Interviewer: The target is a nucleoside phosphorylase domain-containing protein from Lentisphaera: MIALVFATEFELGVRNFEWEVFEGLKFTKLNDELCIIITGAGVAKTALSLVKLEKFRSLYKSIHFINIGIAGSLKNSDASQVYMPGSFVFNTFSLVESPSQGFVDSCYPQIDLYEGPCLATSAVPVWDEANHNHLRGLGAELVDMEAYLFANWAKECEQEFYFIKLISDQASEESKESFKSGAIRAIESISKGIESLEALISSSKEVDLTSIKKCFRVDP

The starting minibinder is: MTIEEYKEKLKEAAEAQDFDKMDEVVDELAEEYPDEAFDVIDEAFENAEGEEKKMYRSGLAHLMGVQ

In silico complex, binder last:
């Protein structure tokens, strides 16, 4: 089973799906080998979804999760590029500067799963320069609102969990006005990737990570 | 205006394929009902089909970019 994990239905585009619920987890099966899961937007809903994902994965002998979504770029990346993050940090910028900073950092360790860019997860959207520069200082190239929680859970549970992120904005006040067009472009690319993966699974019994990368046009 | 009146204006903009009107209605809704705006537009998006669904997608993207 391949489970595509999204925070929101908005990221799926305009296709309508037949939604089901398993132990409070919203999902749809596209076929016997492919499903889509909606976990909810933001850190709190993502954290609650992890218990539900644990129950869901127990239904299958083998399952691979792929978190797919839009992300901000923390460097001057090509907005048409598609990334697979391999390391994950949490945004601690809003935490108080104090002698406890070392303790705060230990509460949110870097998670290293694969080769690939570093992604920061933030509880709030990042538009301001100070927050942007803080995340760059942590080594992050991307910012989203969920991936760190999936990455931390995947490491703890030894679960194969990949990440595909499409650029919607530059995580800056200047890029706010272009967020709408960037997000819609990214979502349309995701929709095409899902259709390509459906077609690949229907025509072949062997689907590997290289084939999935091609479906979503992940950059080499 | 009430939330129901905003829903009618969102629907009118979607039916007319008027992106500028959609953005205007979304801005007004978000200013007056900041805690409800996302759910109102998202419900319309989830229940819509075809070209109207694209209009509500555009409205949601606009809302996310201004918050």
């Amino acid at each position: 089973m391949i489970a595509l994990v999204f925070a929101t239905e908005f990221e799926l585009g305009v296709r309508n799906f037949e939604w089901e619920v398993f132990e409070g987890l919203k999902f749809t099966k596209l076929n016997d080998e492919l499903c889509i899961i909606i976990t909810g937007a933001g850190v709190a809903k993502t954290a609650l979804s992890l218990v539900k994902l644990e129950k869901f994965r127990s239904l299958y002998k083998s399952i691979h999760f792929i978190n797919i979504g839009i992300a901000g770029s923390l460097k001057n990346s090509d907005a048409s590029q598609v990334y697979m993050p391999g390391s994950f940090v949490f945004n601690t910028f809003s935490l108080v500067e104090s002698p406890s900073q070392g303790f705060v950092d230990s509460c949110y360790p870097q998670i290293d799963l694969y080769e690939g860019p570093c992604l920061a997860t933030s509880a709030v959207p990042v538009w301001d320069e100070a927050n942007h520069n803080h995340l760059r200082g942590l080594g992050a190239e991307l910012v989203d609102m969920e991936a760190y929680l999936f990455a931390n859970w995947a490491k703890e549970c030894e679960q194969e969990f990949y990440f595909i992120k499409l650029i919607s904005d530059q995580a800056s006040e200047e890029s706010k006005e272009s967020f709408k067009s960037g997000a819609i472009r990214a979502i349309e690319s995701i929709s095409k990737g899902i259709e390509s993966l459906e077609a690949l699974i229907s025509s072949s019994k062997e689907v590997d990570l290289t084939s999935i990368k091609k479906c979503f046009r992940v950059d080499p | 205006m009430t939330i129901e009146e905003y829903k009618e204006k969102l629907k009118e903009a979607a039916e007319a394929q008027d992106f500028d009107k959609m953005d205007e209605v979304v801005d007004e809704l978000a200013e007056e009902y900041p805690d409800e705006a996302f759910d109102v537009i998202d419900e319309a998006f989830e229940n819509a089909e075809g070209e109207e669904k694209k209009m509500y997608r555009s409205g949601l993207a606009h809302l996310m970019g201004v918050q």

How does it sit?

Designer: Mainly through its fourth helix, which lies against the target's Phe10, Val14, Phe179 and Ile184, with polar contacts to Asn16, Lys180 and Glu188. Its second and third helices also touch the target. All structures and outcomes here are computed predictions, untested by experiment.

Interviewer: Binder Arg57 rests on target Phe10 and Val14 and forms a salt bridge with Glu188. Does p.Arg57Lys improve complementarity?

Designer: No, predicted binding worsens sharply. The mutant has no reliable placement on the target. Lysine keeps the charge but may cover this greasy patch less well, though that is conjecture.

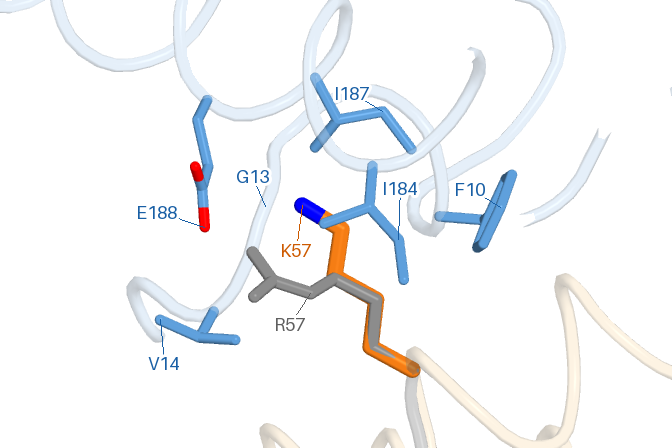
Here p.Arg57Lys is overlaid on the earlier pose near target Phe10, Val14 and Glu188, with the old side chain gray, the new one orange and target residues blue. In every panel, a dashed line is a polar contact in that particular model; the discussion ignores those that don't recur across predictions.

Interviewer: Binder Phe45 leans on target Phe10. Is p.Phe45Tyr a gain, a loss or neutral?

Designer: A large predicted loss, again without a dependable pose. The added hydroxyl may be hard to accommodate in a close, nonpolar contact.

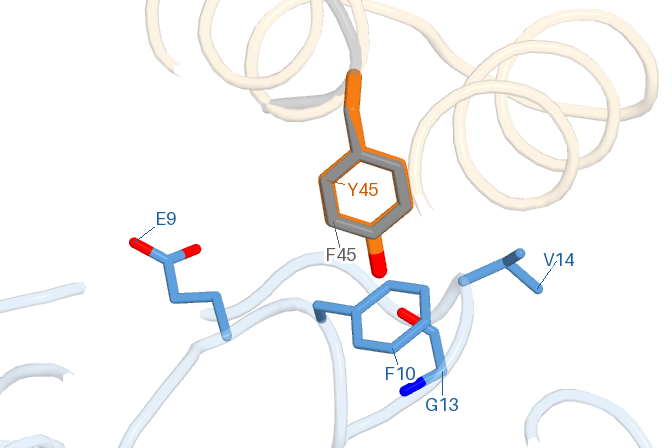
The p.Phe45Tyr mutant is overlaid on the earlier pose beside target Glu9 and Phe10.

Interviewer: Binder Phe19 has no consistent contact with the target. What's the verdict on p.Phe19Glu?

Designer: Strongly favourable in the predictions, and it becomes the incumbent. Glu19 forms a salt bridge with target Lys180, and binder Phe38 picks up target Thr8. That lysine already pairs with binder Asp23, so another carboxylate probably complements its charge further.

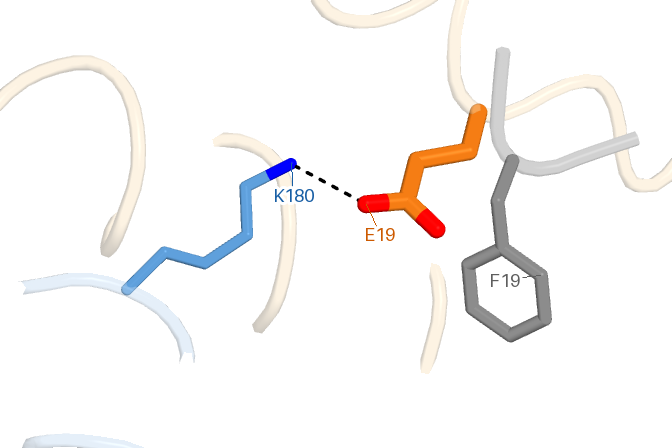
The p.Phe19Glu change is shown with target Lys180.

Interviewer: Back to binder Arg57, on target Phe10, Val14 and Glu188. Is p.Arg57Met a gain or a loss, in your view?

Designer: A predicted gain, and it is carried forward. Met57 keeps Phe10 and Val14 and adds target Gly13 and Ile184, while binder Phe45 also reaches Gly13. The Glu188 salt bridge goes, as do binder Asp39's bridge to target Lys45 and Phe38's contact with Thr8. With lysine faring so poorly, I infer that nonpolar packing matters more here than positive charge.

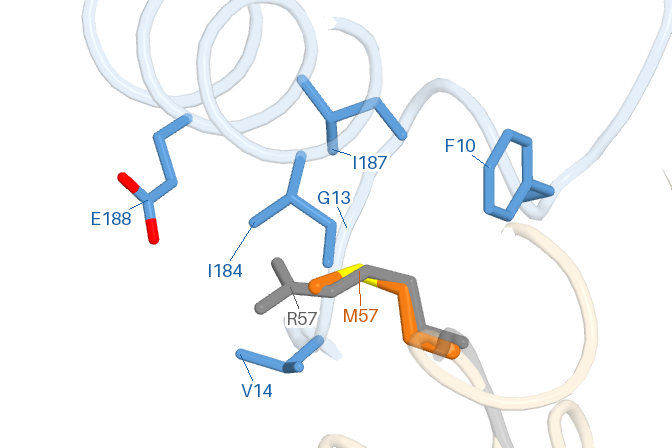
The p.Arg57Met change is shown among target Phe10, Gly13, Val14, Ile184 and Glu188.

Interviewer: Binder Asp23 pairs with target Lys180. With p.Asp23Phe, how would the binder fare against the incumbent?

Designer: Likely far worse. The ring lies against Lys180, but the salt bridge is gone, and so is binder Ser58's hydrogen bond to that lysine. Packing seems a poor substitute for charge pairing here.

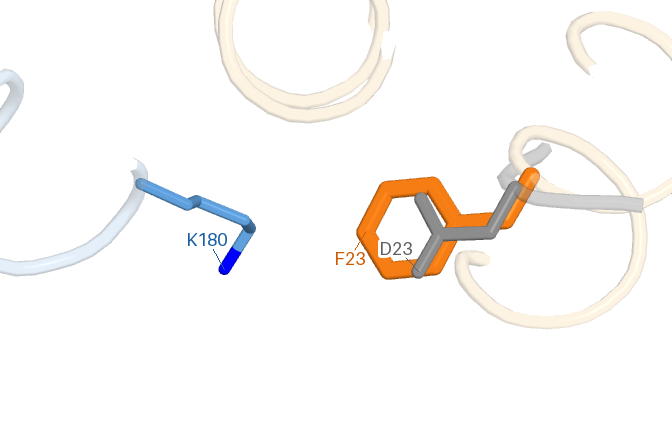
The p.Asp23Phe change is shown beside target Lys180.

Interviewer: Binder Lys53 lies along target Val14 and Asn16, hydrogen bonding to the latter. Should p.Lys53Gln bind worse than the incumbent?

Designer: Yes, much worse, as modelled. Gln53 retains only Val14, and binder Phe45 loses target Gly13. Glutamine can hydrogen bond, but perhaps lacks the reach to engage Asn16.

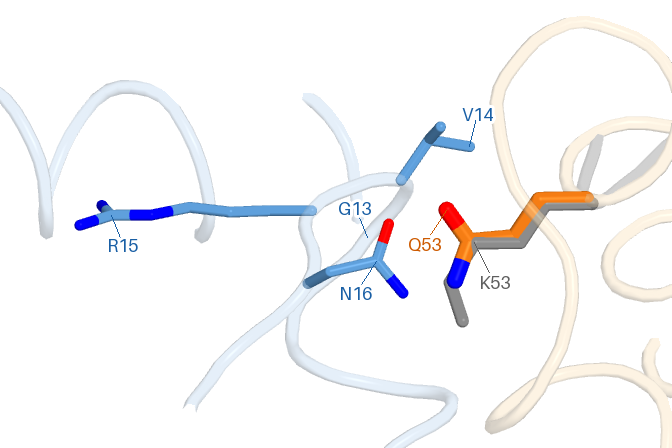
The p.Lys53Gln change is shown near target Val14 and Asn16.

Interviewer: Binder Ala48, in a loop, just grazes target Asn16. Does p.Ala48Ser improve the fit?

Designer: No, predicted binding is essentially unchanged, so alanine stays. Serine is equally marginal, probably too distant for its hydroxyl to matter.

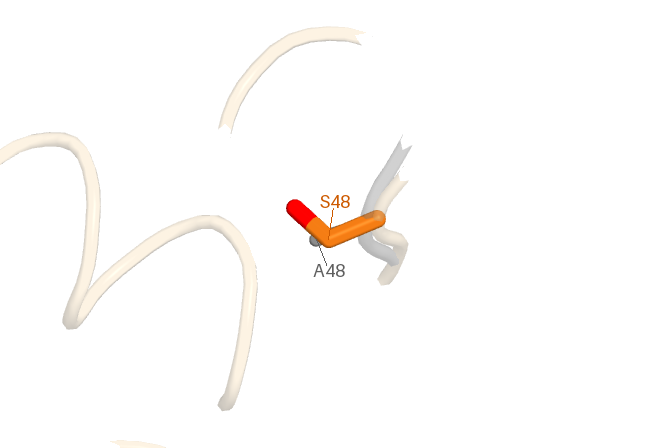
The p.Ala48Ser change is shown with no target residue close enough to draw.

Interviewer: Binder Asp42, in the third helix, holds no lasting contact with the target. How would you label p.Asp42Met?

Designer: A computed gain, and it joins the incumbent. Met42 settles against target Thr8. The longer, nonpolar side chain plausibly extends the packed surface, and removing an acid in the neighbourhood of target Glu9 may also help.

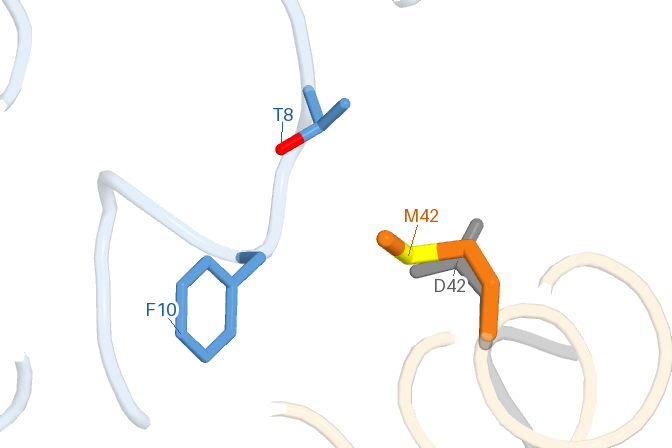
The p.Asp42Met change is shown with target Thr8 and Phe10.

Interviewer: Binder Met64 touches target Phe10 and Phe179. What's your verdict on p.Met64Arg?

Designer: Neutral in the predictions, so methionine stays. Arg64 keeps Phe179 but loses Phe10, while binder Phe38 regains target Thr8 and Met42 reaches Glu9. These shifts may offset one another.

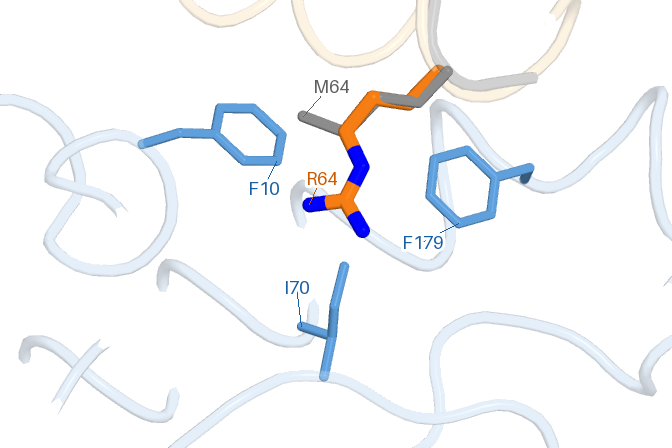
The p.Met64Arg change is shown near target Phe10 and Phe179.

Interviewer: Binder Leu60, in the fourth helix, sits against target Phe10. Would you call p.Leu60Pro a gain or a loss?

Designer: Seemingly a heavy loss, going by the prediction. Pro60 still touches Phe10, but binder Met42 loses target Thr8, Met57 loses Val14, and Ser58 loses its bond to Lys180. Proline cannot donate a backbone hydrogen bond, so it probably distorts the main binding helix.

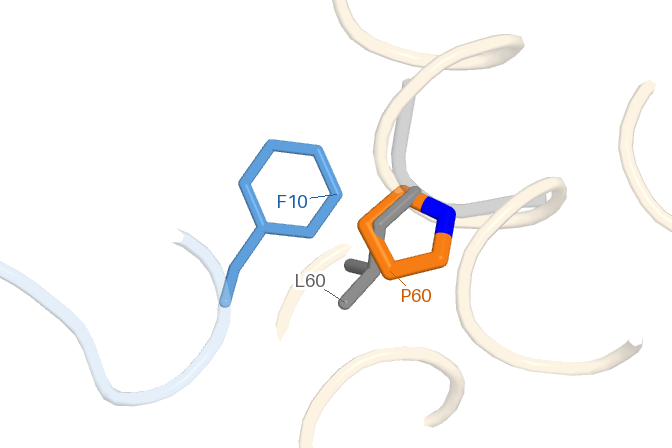
The p.Leu60Pro change is shown beside target Phe10.

Interviewer: Gln67, at the binder's tip, only brushes target Trp127. How would p.Gln67His compare with the incumbent?

Designer: Likely on par, and it is not kept. His67 finds no persistent partner, and the original contact was presumably too faint to be missed.

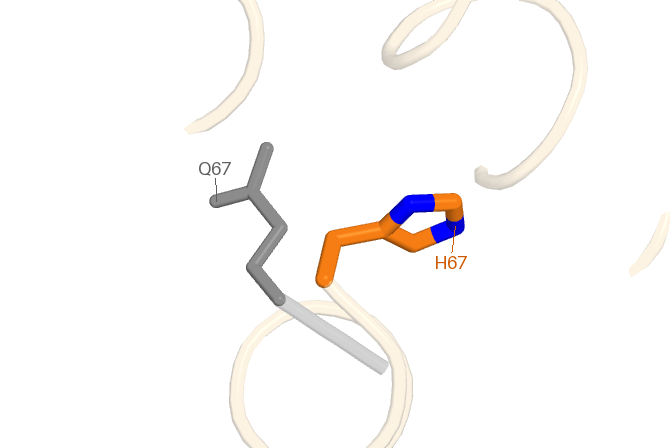
The p.Gln67His change is shown with no target residue within drawing range.

Interviewer: Binder His62 rests against target Lys180. Should we expect p.His62Tyr to bind worse?

Designer: No, it is predicted to bind about the same, and histidine stays. Tyr62 also lies against Lys180, which suggests that either ring can serve.

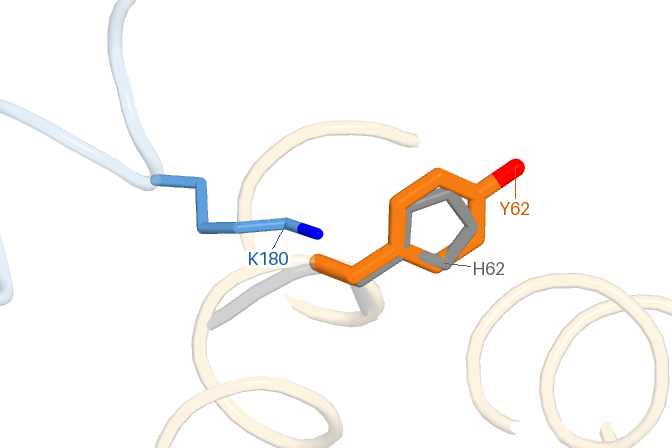
The p.His62Tyr change is shown next to target Lys180.

Interviewer: Take binder Lys53 again, with its contacts to target Val14 and Asn16. Does p.Lys53His improve complementarity?

Designer: No, modelled binding worsens, though by less than with glutamine. His53 touches Val14 and hydrogen bonds to its backbone, but Asn16 is lost, and binder Met57 comes off target Ile184. Both replacements give up Asn16, which suggests that contact matters; histidine's new bond may partly compensate.

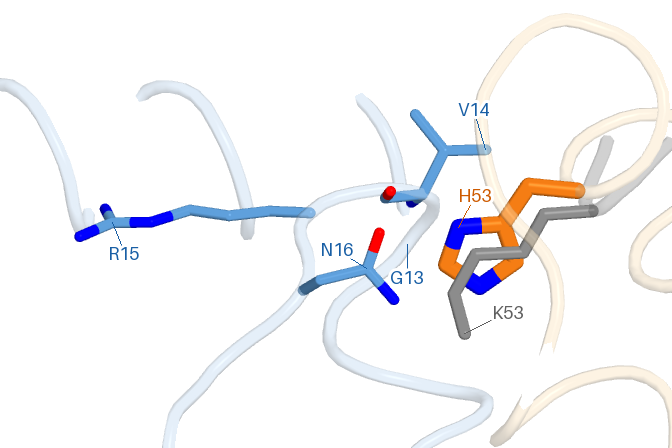
The p.Lys53His change is shown near target Val14 and Asn16.

Interviewer: Binder Glu49, in a loop, makes glancing contact with target Asn16. Is p.Glu49Met a gain, a loss or neutral?

Designer: Neutral, as predicted, so it is left out. Met49 likewise skims Asn16, apparently too far out for its chemistry to count.

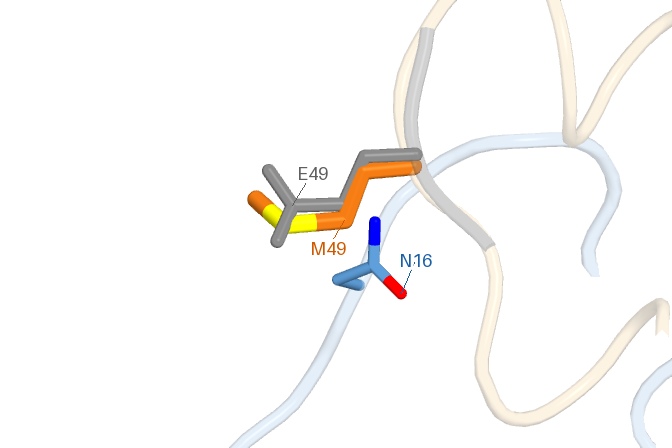
The p.Glu49Met change is shown with target Asn16.

Interviewer: Return to binder Leu60, against target Phe10. What's the verdict on p.Leu60Tyr?

Designer: Neutral. Expected binding hardly moves, and leucine stays. Tyr60 maintains the Phe10 contact, although binder Ala61 loses target Ile184. The position evidently accepts a larger side chain, supporting the idea that proline's problem is the backbone.

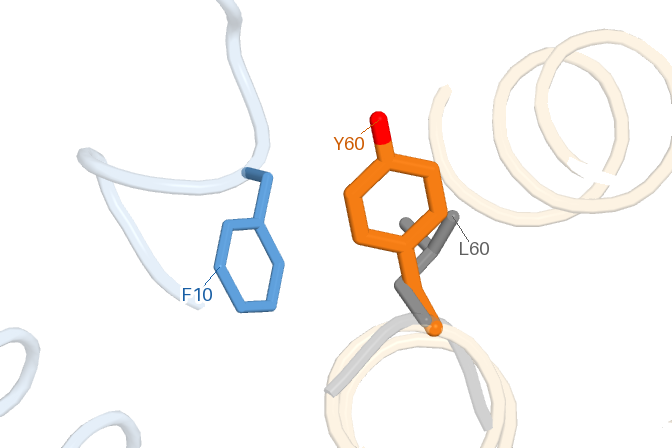
The p.Leu60Tyr change is shown beside target Phe10.

Interviewer: Which design comes out best overall?

Designer: The one carrying p.Phe19Glu/p.Asp42Met/p.Arg57Met. It is predicted to bind far better than the start, with a confidently modelled interface.

Its sequence is: MTIEEYKEKLKEAAEAQDEDKMDEVVDELAEEYPDEAFDVIMEAFENAEGEEKKMYMSGLAHLMGVQ

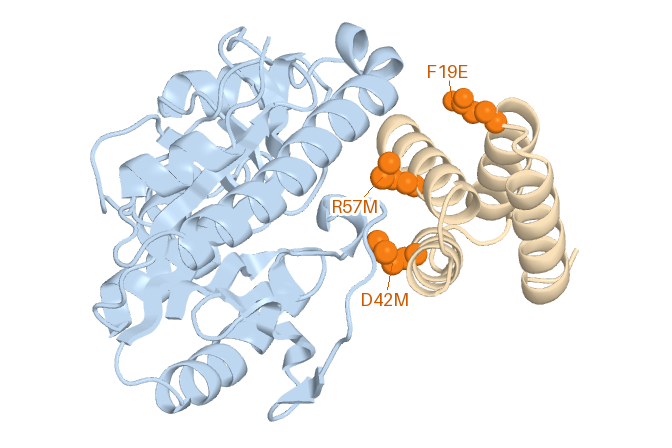
The final complex has the target in pale blue, the binder in pale orange and the side chains that differ from the start as orange spheres.

Interviewer: What does this target want from a binder?

Designer: The predictions favour nonpolar cover for target Phe10 and its neighbours, supplied by binder Phe45, Met57, Leu60, Ala61 and Met64, with Met42 extending to Thr8. They favour acids at binder positions 19 and 23 facing target Lys180, which also takes a hydrogen bond from Ser58, and lysine at 53 to reach target Asn16.

They disfavour lysine at binder position 57, tyrosine at 45, proline at 60, and giving up the polar contacts of Asp23 or Lys53. Binder positions 48, 49, 62, 64 and 67 tolerate the changes tried, as does 60 with tyrosine, but with no predicted benefit.